Biochemist: What is the target here, and what are we starting from?
Target, the small ribosomal subunit protein uS19 from Macrococcus, possibly just one domain of it: MLEMPICATDMCIYQSPEVEGKTQIYSFCGEVRIIDERAEKLLDQTLIFFGSNIKTRRQSAKVLTRHMHHLPIIIEPSIEWMYYPIHQSKTHFQLFIQHQMIYHFEGKKDQTRIFFINNMELVVPQNINFIHKQHQKALLLADLQSKIIKRQLHLSNYR
Starting binder, a 74-residue minibinder: MRFRYSKETSEEEFAELLIKFFEDQNAKYVILREEDGKIVIVPFEEFVKELEEILEKGESPREFAKKIIYFLVF

In silico complex, binder last:
């Protein structure tokens, strides 16, 4: 039986510093799954089903966006299924967010409230400017990837 | 870091939000994992009908949505 640890409707993937080696996956439906594995490993395991891995996806993102750090990770580009990282070194948490699941951000001093399309909210101990930058990287990558796919489909149809 | 809902979302509102998510993505098929582990590919229009039937029966679209693993746009 094929089992991807992450599904296209999973809104975010959180690895808490308090629970080392365990990851919480928050679904659009409100389900929270706890998996005894690192978040990046779960992303890598999911990417196997798409013939890829994190290293390859990060390399592609670097080439396309010309950004070097904290790159979004594409799972499947045709449906814009990707996650961008949010982290804070002092707290050692790791959070990956699917850009398509967010409709709004609100900033307070050293924290940001993230509004998801299913009315779930998340308060993150990170400033809004950092989160906006990460979100913009994901939007840029999605746009560039979509244009490449669309152009290839267009060329194929004219043959 | 804290998760919470900004407002209580009814099962009907949840179904509407879920349908909108797939519509905005131009989904043609939704891929589900049934309880026996089998993979089922459902045309989006039939997926919507199934959600509507679930609501009419007083069942939970949220519980049904747990079966979703993927979707296709072509």
């Amino acid at each position: 039986m094929l089992e991807m640890p992450i599904c296209a409707t999973d809104m975010c993937i959180y690895q808490s510093p308090e629970v080392e080696g365990k990851t919480q996956i928050y679904s659009f439906c409100g389900e929270v799954r706890i998996i005894d594995e690192r978040a990046e490993k779960l992303l890598d395991q999911t990417l196997i089903f798409f013939g890829s891995n994190i290293k390859t996806r990060r390399q592609s993102a670097k080439v396309l966006t010309r950004h070097m750090h904290h790159l979004p990770i594409i799972i499947e580009p045709s449906i814009e299924w990707m996650y961008y990282p949010i982290h804070q070194s002092k707290t050692h948490f790791q959070l990956f967010i699917q850009h398509q699941m967010i409709y709004h951000f609100e900033g307070k001093k050293d924290q940001t409230r993230i509004f998801f399309i299913n009315n779930m909210e998340l308060v993150v101990p990170q400033n809004i400017n950092f989160i906006h930058k990460q979100h913009q990287k994901a939007l840029l990558l999605a746009d560039l990837q979509s244009k490449i796919i669309k152009r290839q489909l267009h060329l194929s149809n004219y043959r | 870091m804290r998760f919470r809902y900004s407002k209580e979302t009814s099962e009907e509102e949840f179904a509407e939000l879920l349908i909108k998510f797939f519509e905005d993505q131009n989904a043609k098929y939704v891929i589900l994992r049934e309880e026996d582990g089998k993979i089922v590919i459902v045309p989006f229009e039939e997926f919507v009908k199934e959600l509507e039937e679930i609501l009419e029966k007083g069942e939970s679209p949220r519980e049904f949505a747990k079966k979703i693993i993927y979707f296709l746009v072509f």

Structural biologist: uS19 is a protein of the ribosome's small subunit. The structures and the effects on binding are all a prediction model's reasonable guesses; nothing here has been measured.

Biochemist: What does the site look like?

Structural biologist: It is mostly strands, and largely greasy: M11, Y14, Y26, F93, L95, L122 and V124 on the target, with F28, I79 and W81 further along. Polar and acidic spots interrupt it, notably N119, E121, E31 and E76. The binder lays its N-terminal loop along target residues 119 to 124, sets helix 1 against F28, M101 and I117, and brings strand 3 near C7, A8 and I79.

Biochemist: Start with strand 3, where the binder's F71 rests against the target's A8 and I79. What happens to predicted affinity for the target when F to Y at position 71 is introduced?

Structural biologist: Predicted affinity rises, so the swap joins the working design. Y71 still meets A8 and I79. The contact list doesn't explain the gain; perhaps the added hydroxyl suits a partly polar setting while the ring keeps its greasy contacts.

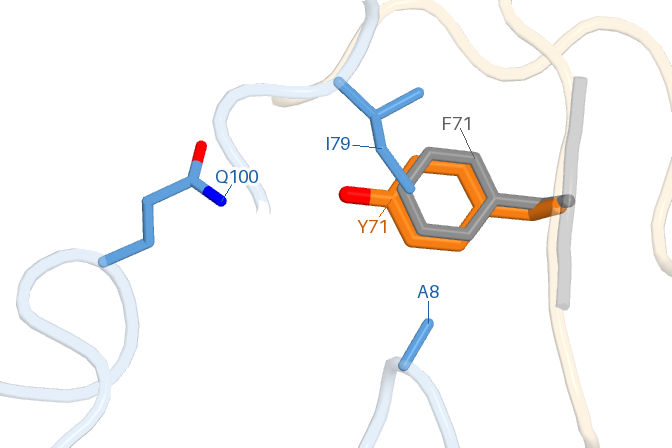
F to Y at position 71, with the old side chain in gray, the new one in orange and the target's A8, I79 and Q100 in blue. Throughout, dashed lines are the polar contacts of just the one model drawn; the text follows the consensus of the predictions, so the two can differ.

Biochemist: Next, the N-terminal loop. F3 sits among the target's M11, C12, Y26, F116, M120 and L122. How does the F to M mutant at position 3 stack up against the working design on predicted binding?

Structural biologist: Ahead of it, by the model's estimate, so M3 is carried forward alongside Y71. M3 keeps M11, Y26, F116 and M120 but loses C12 and L122, and the neighboring R2 loses its backbone pairing with V123. Those losses don't account for the gain. All one can say is that methionine is still greasy enough for this pocket.

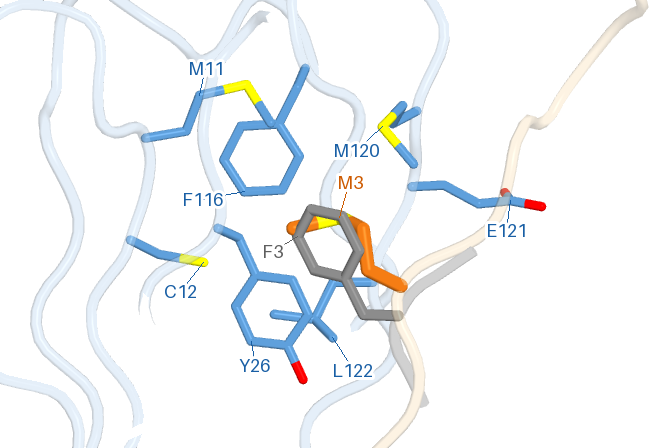
F to M at position 3, shown with target residues M11, C12, Y26, F116, M120, E121 and L122.

Biochemist: Back to position 71, where Y71 now touches A8 and I79. How would Y to K change the binder's predicted engagement with the target?

Structural biologist: It weakens engagement severely in the prediction, so Y71 stays. K71 holds on to I79 but loses A8, and a new contact between the binder's I68 and the target's T9 doesn't compensate. The likely reason is that a charged, ringless side chain is a poor partner for alanine and isoleucine.

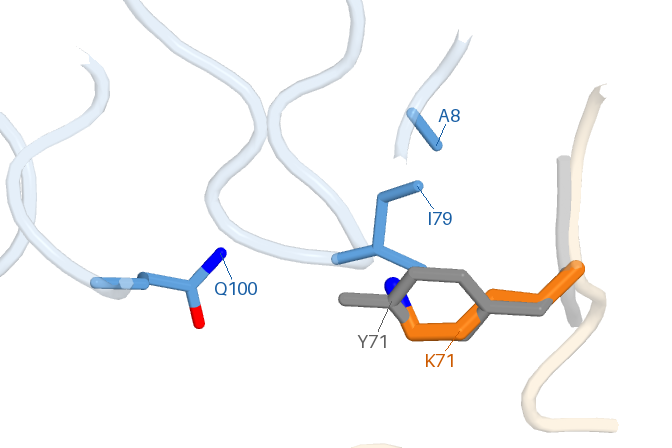
Y to K at position 71, shown with target residues A8, I79 and Q100.

Biochemist: M3 is in contact with M11, Y26, F116 and M120. Is there any predicted binding benefit from M to W at position 3?

Structural biologist: No benefit, no harm is expected, and the working design keeps M3. W3 retains all four contacts and adds L122. Elsewhere, the binder's Y70 loses its hydrogen bond to the target's E76, while L17 gains N119 and K66 gains C29. The pocket seems to accept a large aromatic as readily as methionine.

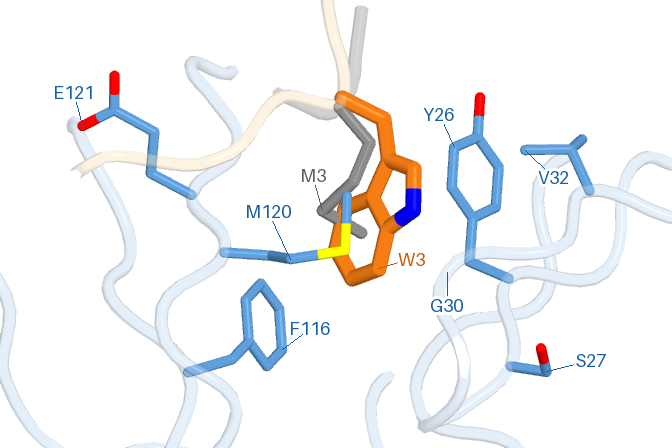
M to W at position 3, shown with target residues Y26, S27, G30, V32, F116, M120 and E121.

Biochemist: On helix 1, Q25 hydrogen-bonds to the target's Q100. I'm planning to introduce Q to N at position 25. What happens to predicted binding?

Structural biologist: It stays put, and Q25 is retained. N25 is one carbon shorter and only grazes Q100, with no hydrogen bond. That bond probably contributes little overall.

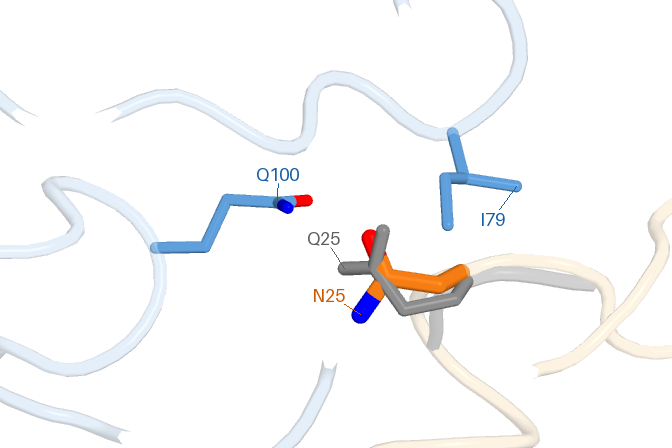
Q to N at position 25, shown with target residues I79 and Q100.

Biochemist: M1, at the tip of the N-terminal loop, covers the target's Y14, F93, L122 and V124. In terms of predicted binding, is the M to S mutant at position 1 an upgrade or a downgrade?

Structural biologist: Neither; the model sees a sideways move, and M1 stays. S1 is small and polar and makes only fleeting contact with Y14, E18, Y26, L122 and V123. M3 picks up L122, which may offset part of the loss.

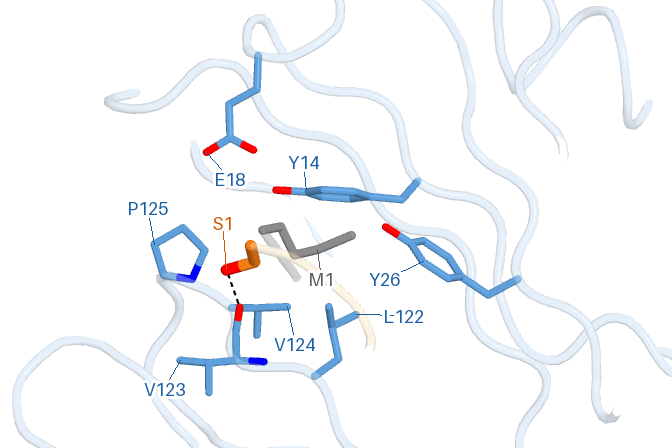
M to S at position 1, shown with target residues Y14, E18, Y26, L122, V123, V124 and P125.

Biochemist: L18, on helix 1, leans on the target's F28. What happens to predicted affinity when L to Q is introduced at position 18?

Structural biologist: Predicted affinity holds steady, and the working design is unchanged. Q18 still reaches F28, and the binder's L17 now touches it too. Glutamine is polar but not much different in size from leucine, so the fit probably survives.

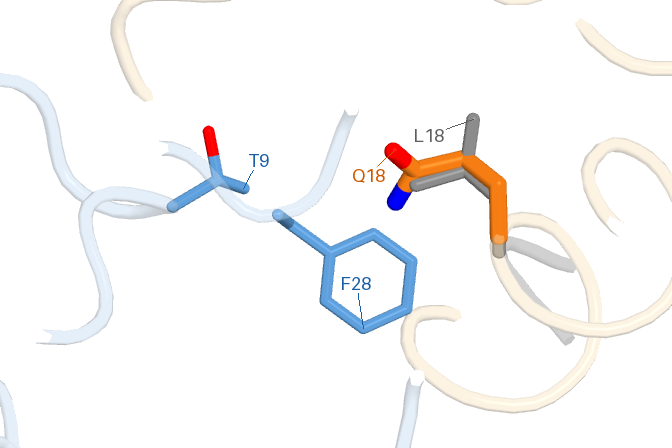
L to Q at position 18, shown with target residues T9 and F28.

Biochemist: Q25 again, with its hydrogen bond to Q100. How does the Q to V mutant at position 25 compare with the working design on predicted binding?

Structural biologist: Roughly level, so Q25 remains. V25 cannot make a side-chain hydrogen bond and has only a glancing contact with Q100; Y70 also loses its bond to E76. As with asparagine, losing the Q100 bond carries no visible penalty.

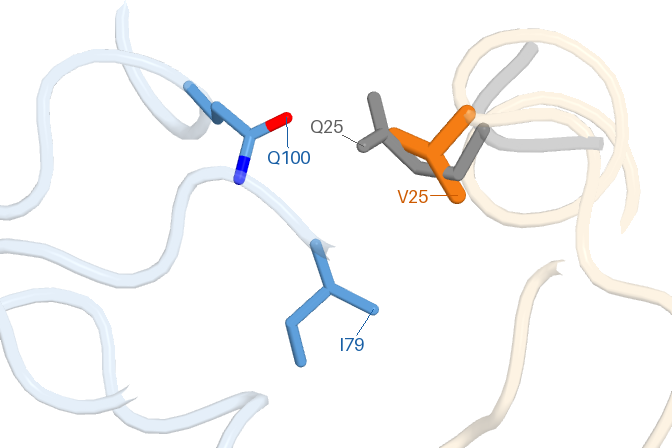
Q to V at position 25, shown with target residues I79 and Q100.

Biochemist: I68, in the loop just before strand 3, makes only slight contact with the target's C7 and T9. How would I to F at position 68 change the predicted engagement?

Structural biologist: It weakens engagement by a large margin in the prediction, and I68 is kept. F68 has the same slight contacts, but I69 beside it loses C7, and Y70 loses its hydrogen bond to E76. The larger ring probably disturbs its neighbors.

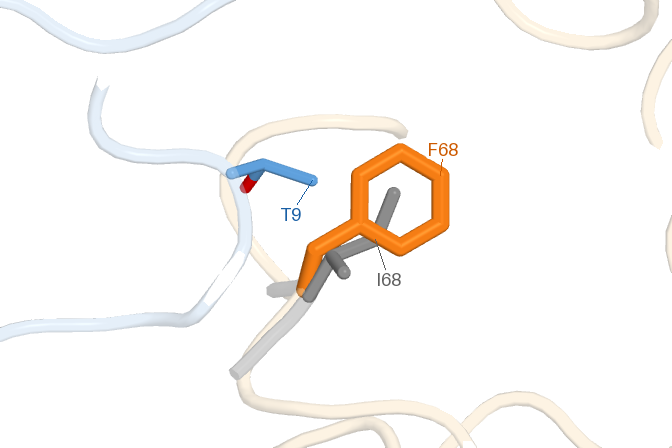
I to F at position 68, shown with target residue T9.

Biochemist: In the N-terminal loop, R4 pairs backbone to backbone with the target's E121 and also lies against it. Any predicted binding benefit from R to P at position 4?

Structural biologist: None. It's a predicted liability, and R4 stays. P4 touches Y26, M120 and L122 instead, and the pairing with E121 is gone. S6 loses its backbone pairing with N119, Y5 loses N119, and M3 loses F116. Proline lacks the usual backbone N–H and stiffens the chain, which likely disrupts this strand-like pairing.

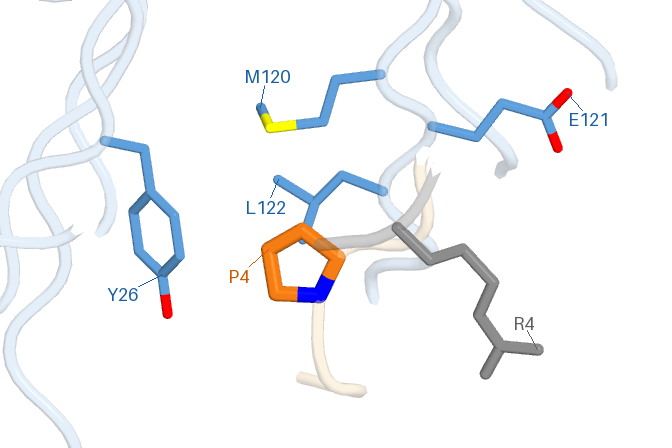
R to P at position 4, shown with target residues Y26, M120, E121 and L122.

Biochemist: L18 still rests on F28. I'm planning to introduce L to W at position 18. What happens to predicted binding?

Structural biologist: It decreases, and the predicted drop is large, so L18 remains. W18 actually touches more of the target, T9 as well as F28, and M3 gains L122, but Q25 loses its bond to Q100. Since that bond looks dispensable, the likelier problem is tryptophan's bulk; glutamine, closer to leucine in size, was tolerated.

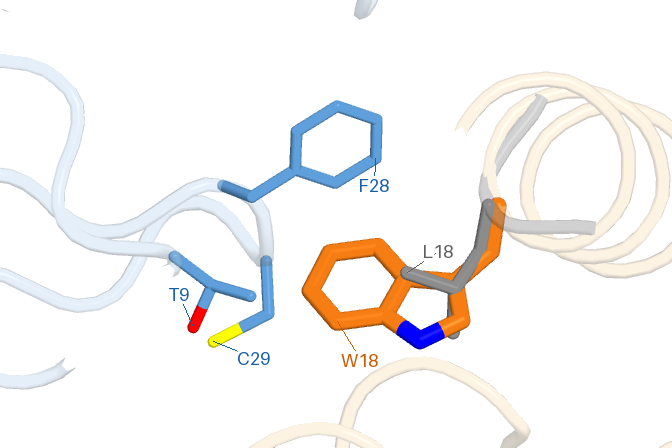
L to W at position 18, shown with target residues T9, F28 and C29.

Biochemist: R4 has its backbone pairing and side-chain contact with E121. For predicted binding, is R to K at position 4 an upgrade or a downgrade?

Structural biologist: Neither, according to the model, and R4 is left in place. K4 makes the same backbone pairing and the same contact. Lysine keeps the positive charge beside an acidic residue and, unlike proline, leaves the backbone free to pair.

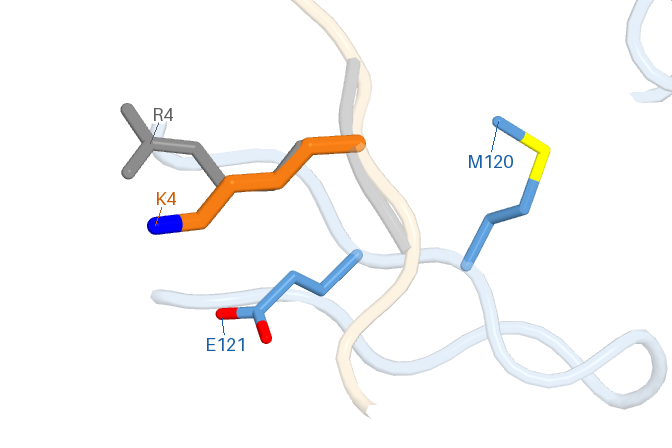
R to K at position 4, shown with target residues M120 and E121.

Biochemist: D36 lies in a loop with no steady contact to the target. What happens to predicted affinity when D to S is introduced at position 36?

Structural biologist: Predicted affinity holds steady, and D36 stays. S36 has no steady contact either. Removing a negative charge this far from the interface probably matters little.

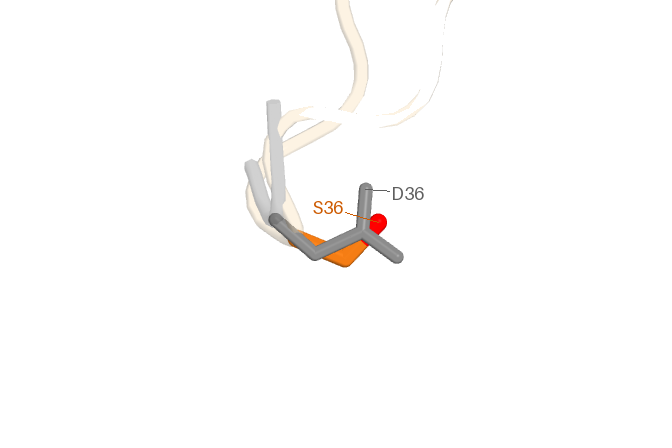
D to S at position 36, with no target residue close enough to be drawn.

Biochemist: F14, on helix 1, sits against the target's F28 and C29. How does the F to L mutant at position 14 stack up against the working design on predicted binding?

Structural biologist: Behind it, so F14 is kept. L14 meets the same two residues, and there are even gains nearby: L17 reaches F28, F22 reaches T9, and R62 hydrogen-bonds to the backbone of C29. The contact list doesn't explain the drop, though losing an aromatic ring beside F28 is a plausible cause.

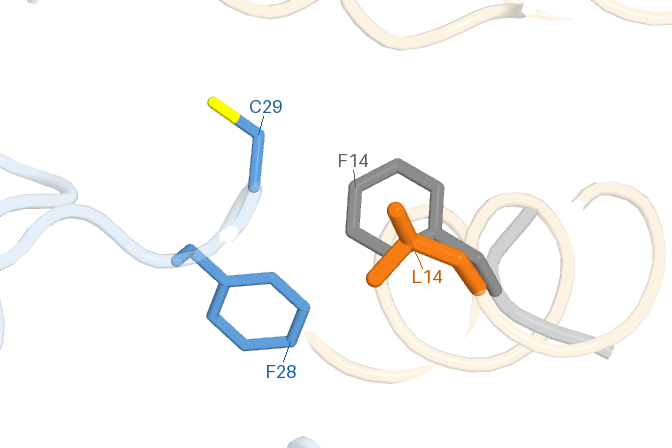
F to L at position 14, shown with target residues F28 and C29.

Biochemist: K66, on helix 3, lies against the target's E31. How would K to R at position 66 change the predicted engagement?

Structural biologist: It leaves engagement unchanged, and K66 stays. R66 keeps the contact and now forms a salt bridge with E31. Both side chains are positive, so either probably suits this acidic spot.

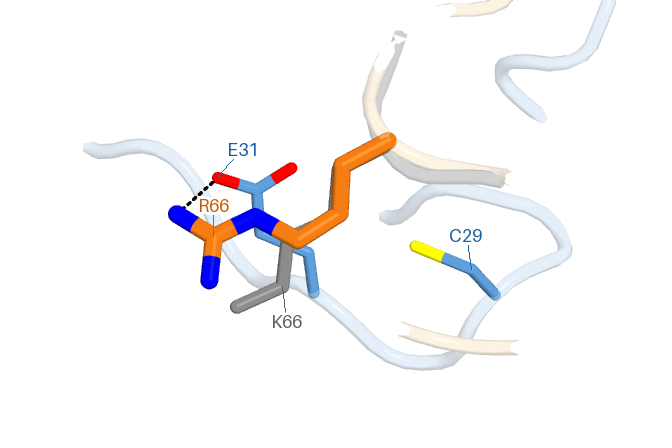
K to R at position 66, shown with target residues C29 and E31.

Biochemist: On strand 3, I69 touches C7 and pairs backbone to backbone with A8 on the target. Is there any predicted binding benefit from I to T at position 69?

Structural biologist: No benefit, no harm in the prediction; I69 remains. T69 keeps both the C7 contact and the A8 pairing. Threonine is more polar but still compact, which seems to be enough here.

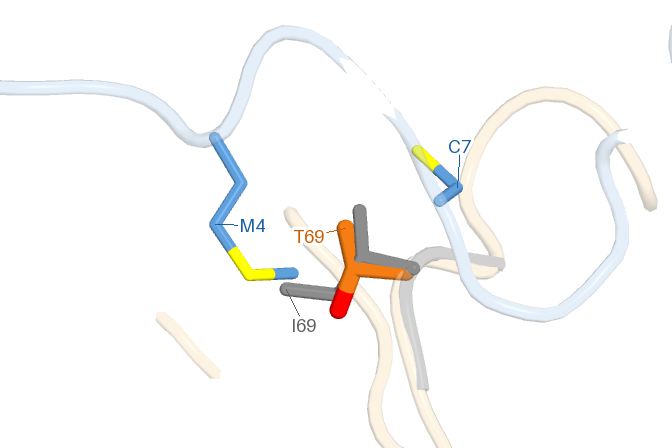
I to T at position 69, shown with target residues M4 and C7.

Biochemist: R2, near the start of the N-terminal loop, now has only light contact with the target's E121 and L122. I'm planning to introduce R to L at position 2. What happens to predicted binding?

Structural biologist: It stays put, and R2 is retained. L2 has the same light contacts. With so little touching, trading charge for grease probably has little to act on.

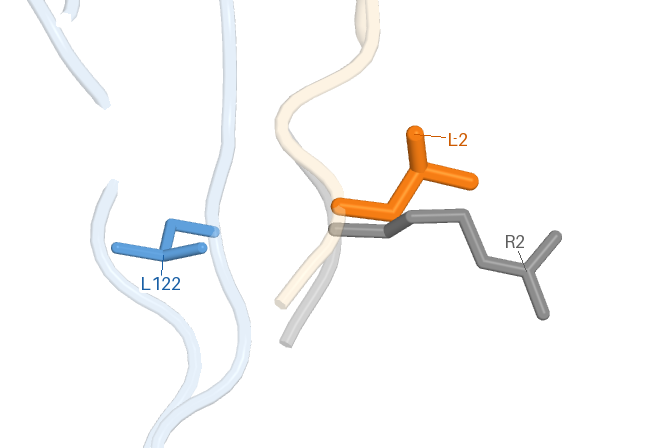
R to L at position 2, shown with target residue L122.

Biochemist: Last, I68, which only brushes C7 and T9. For predicted binding, is I to A at position 68 an upgrade or a downgrade?

Structural biologist: Neither; a sideways move by the model's estimate, so I68 stays. The backbone of A68 now hydrogen-bonds to T9. L17 gains F28, K66 gains C29, and R62 bonds to the backbone of C29, while Y70 loses its bond to E76. Trimming this side chain appears harmless, whereas enlarging it to phenylalanine was not.

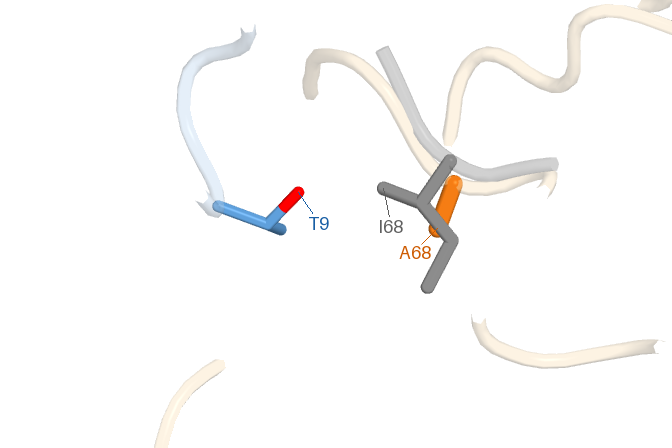
I to A at position 68, shown with target residue T9.

Biochemist: So where does that leave the working design?

Structural biologist: The best design is the starting binder with two swaps, F to Y at position 71 and F to M at position 3. It is predicted to bind far better than the start.
Final design: MRMRYSKETSEEEFAELLIKFFEDQNAKYVILREEDGKIVIVPFEEFVKELEEILEKGESPREFAKKIIYYLVF

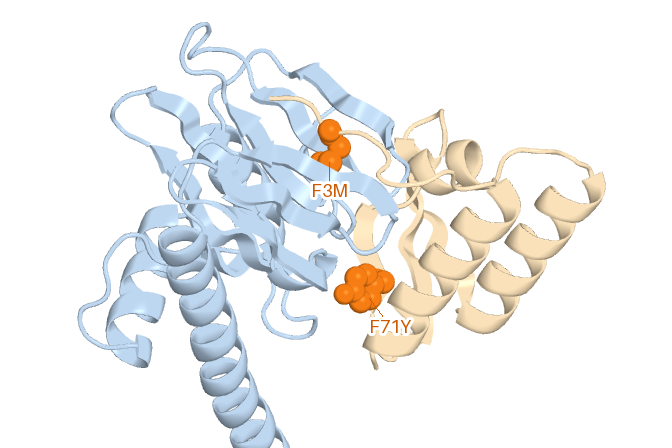
The whole final complex, with the target in pale blue, the binder in pale orange and the side chains that differ from the start as orange spheres.

Biochemist: What does this target want from a binder?

Structural biologist: The predictions favor an aromatic residue at position 71, against A8 and I79, with tyrosine ahead of phenylalanine and lysine a poor choice. Position 3 wants a large greasy side chain among M11, Y26, F116 and M120: methionine and tryptophan come out level, and methionine beats phenylalanine for reasons the contacts don't show.

On helix 1, keep phenylalanine at 14, facing F28 and C29. Position 18 accepts leucine or glutamine but not tryptophan's bulk. Just before strand 3, position 68 likewise tolerates isoleucine or alanine but not phenylalanine.

At position 4, favor arginine or lysine beside E121 and avoid proline, which costs the backbone pairing. A positive residue at 66 suits E31, and the salt bridge seen with arginine adds no predicted gain.

Other positions look forgiving. The Q25 bond to Q100 seems dispensable, M1 can become serine, I69 can become threonine, and R2 and D36 tolerate the single changes tried. Y70 and F21 make broad contacts with the target, but neither was varied, so their importance remains a guess.

Biochemist: And the general lesson?

Structural biologist: Don't judge a swap by its contacts alone. W18 gained a contact and was predicted far worse, while M3 lost some and was predicted better. Here the predictions favor greasy or aromatic side chains at the key contacts, positive charge near the acidic residues, an unbroken backbone pairing along the N-terminal loop, and no added bulk at 18 or 68.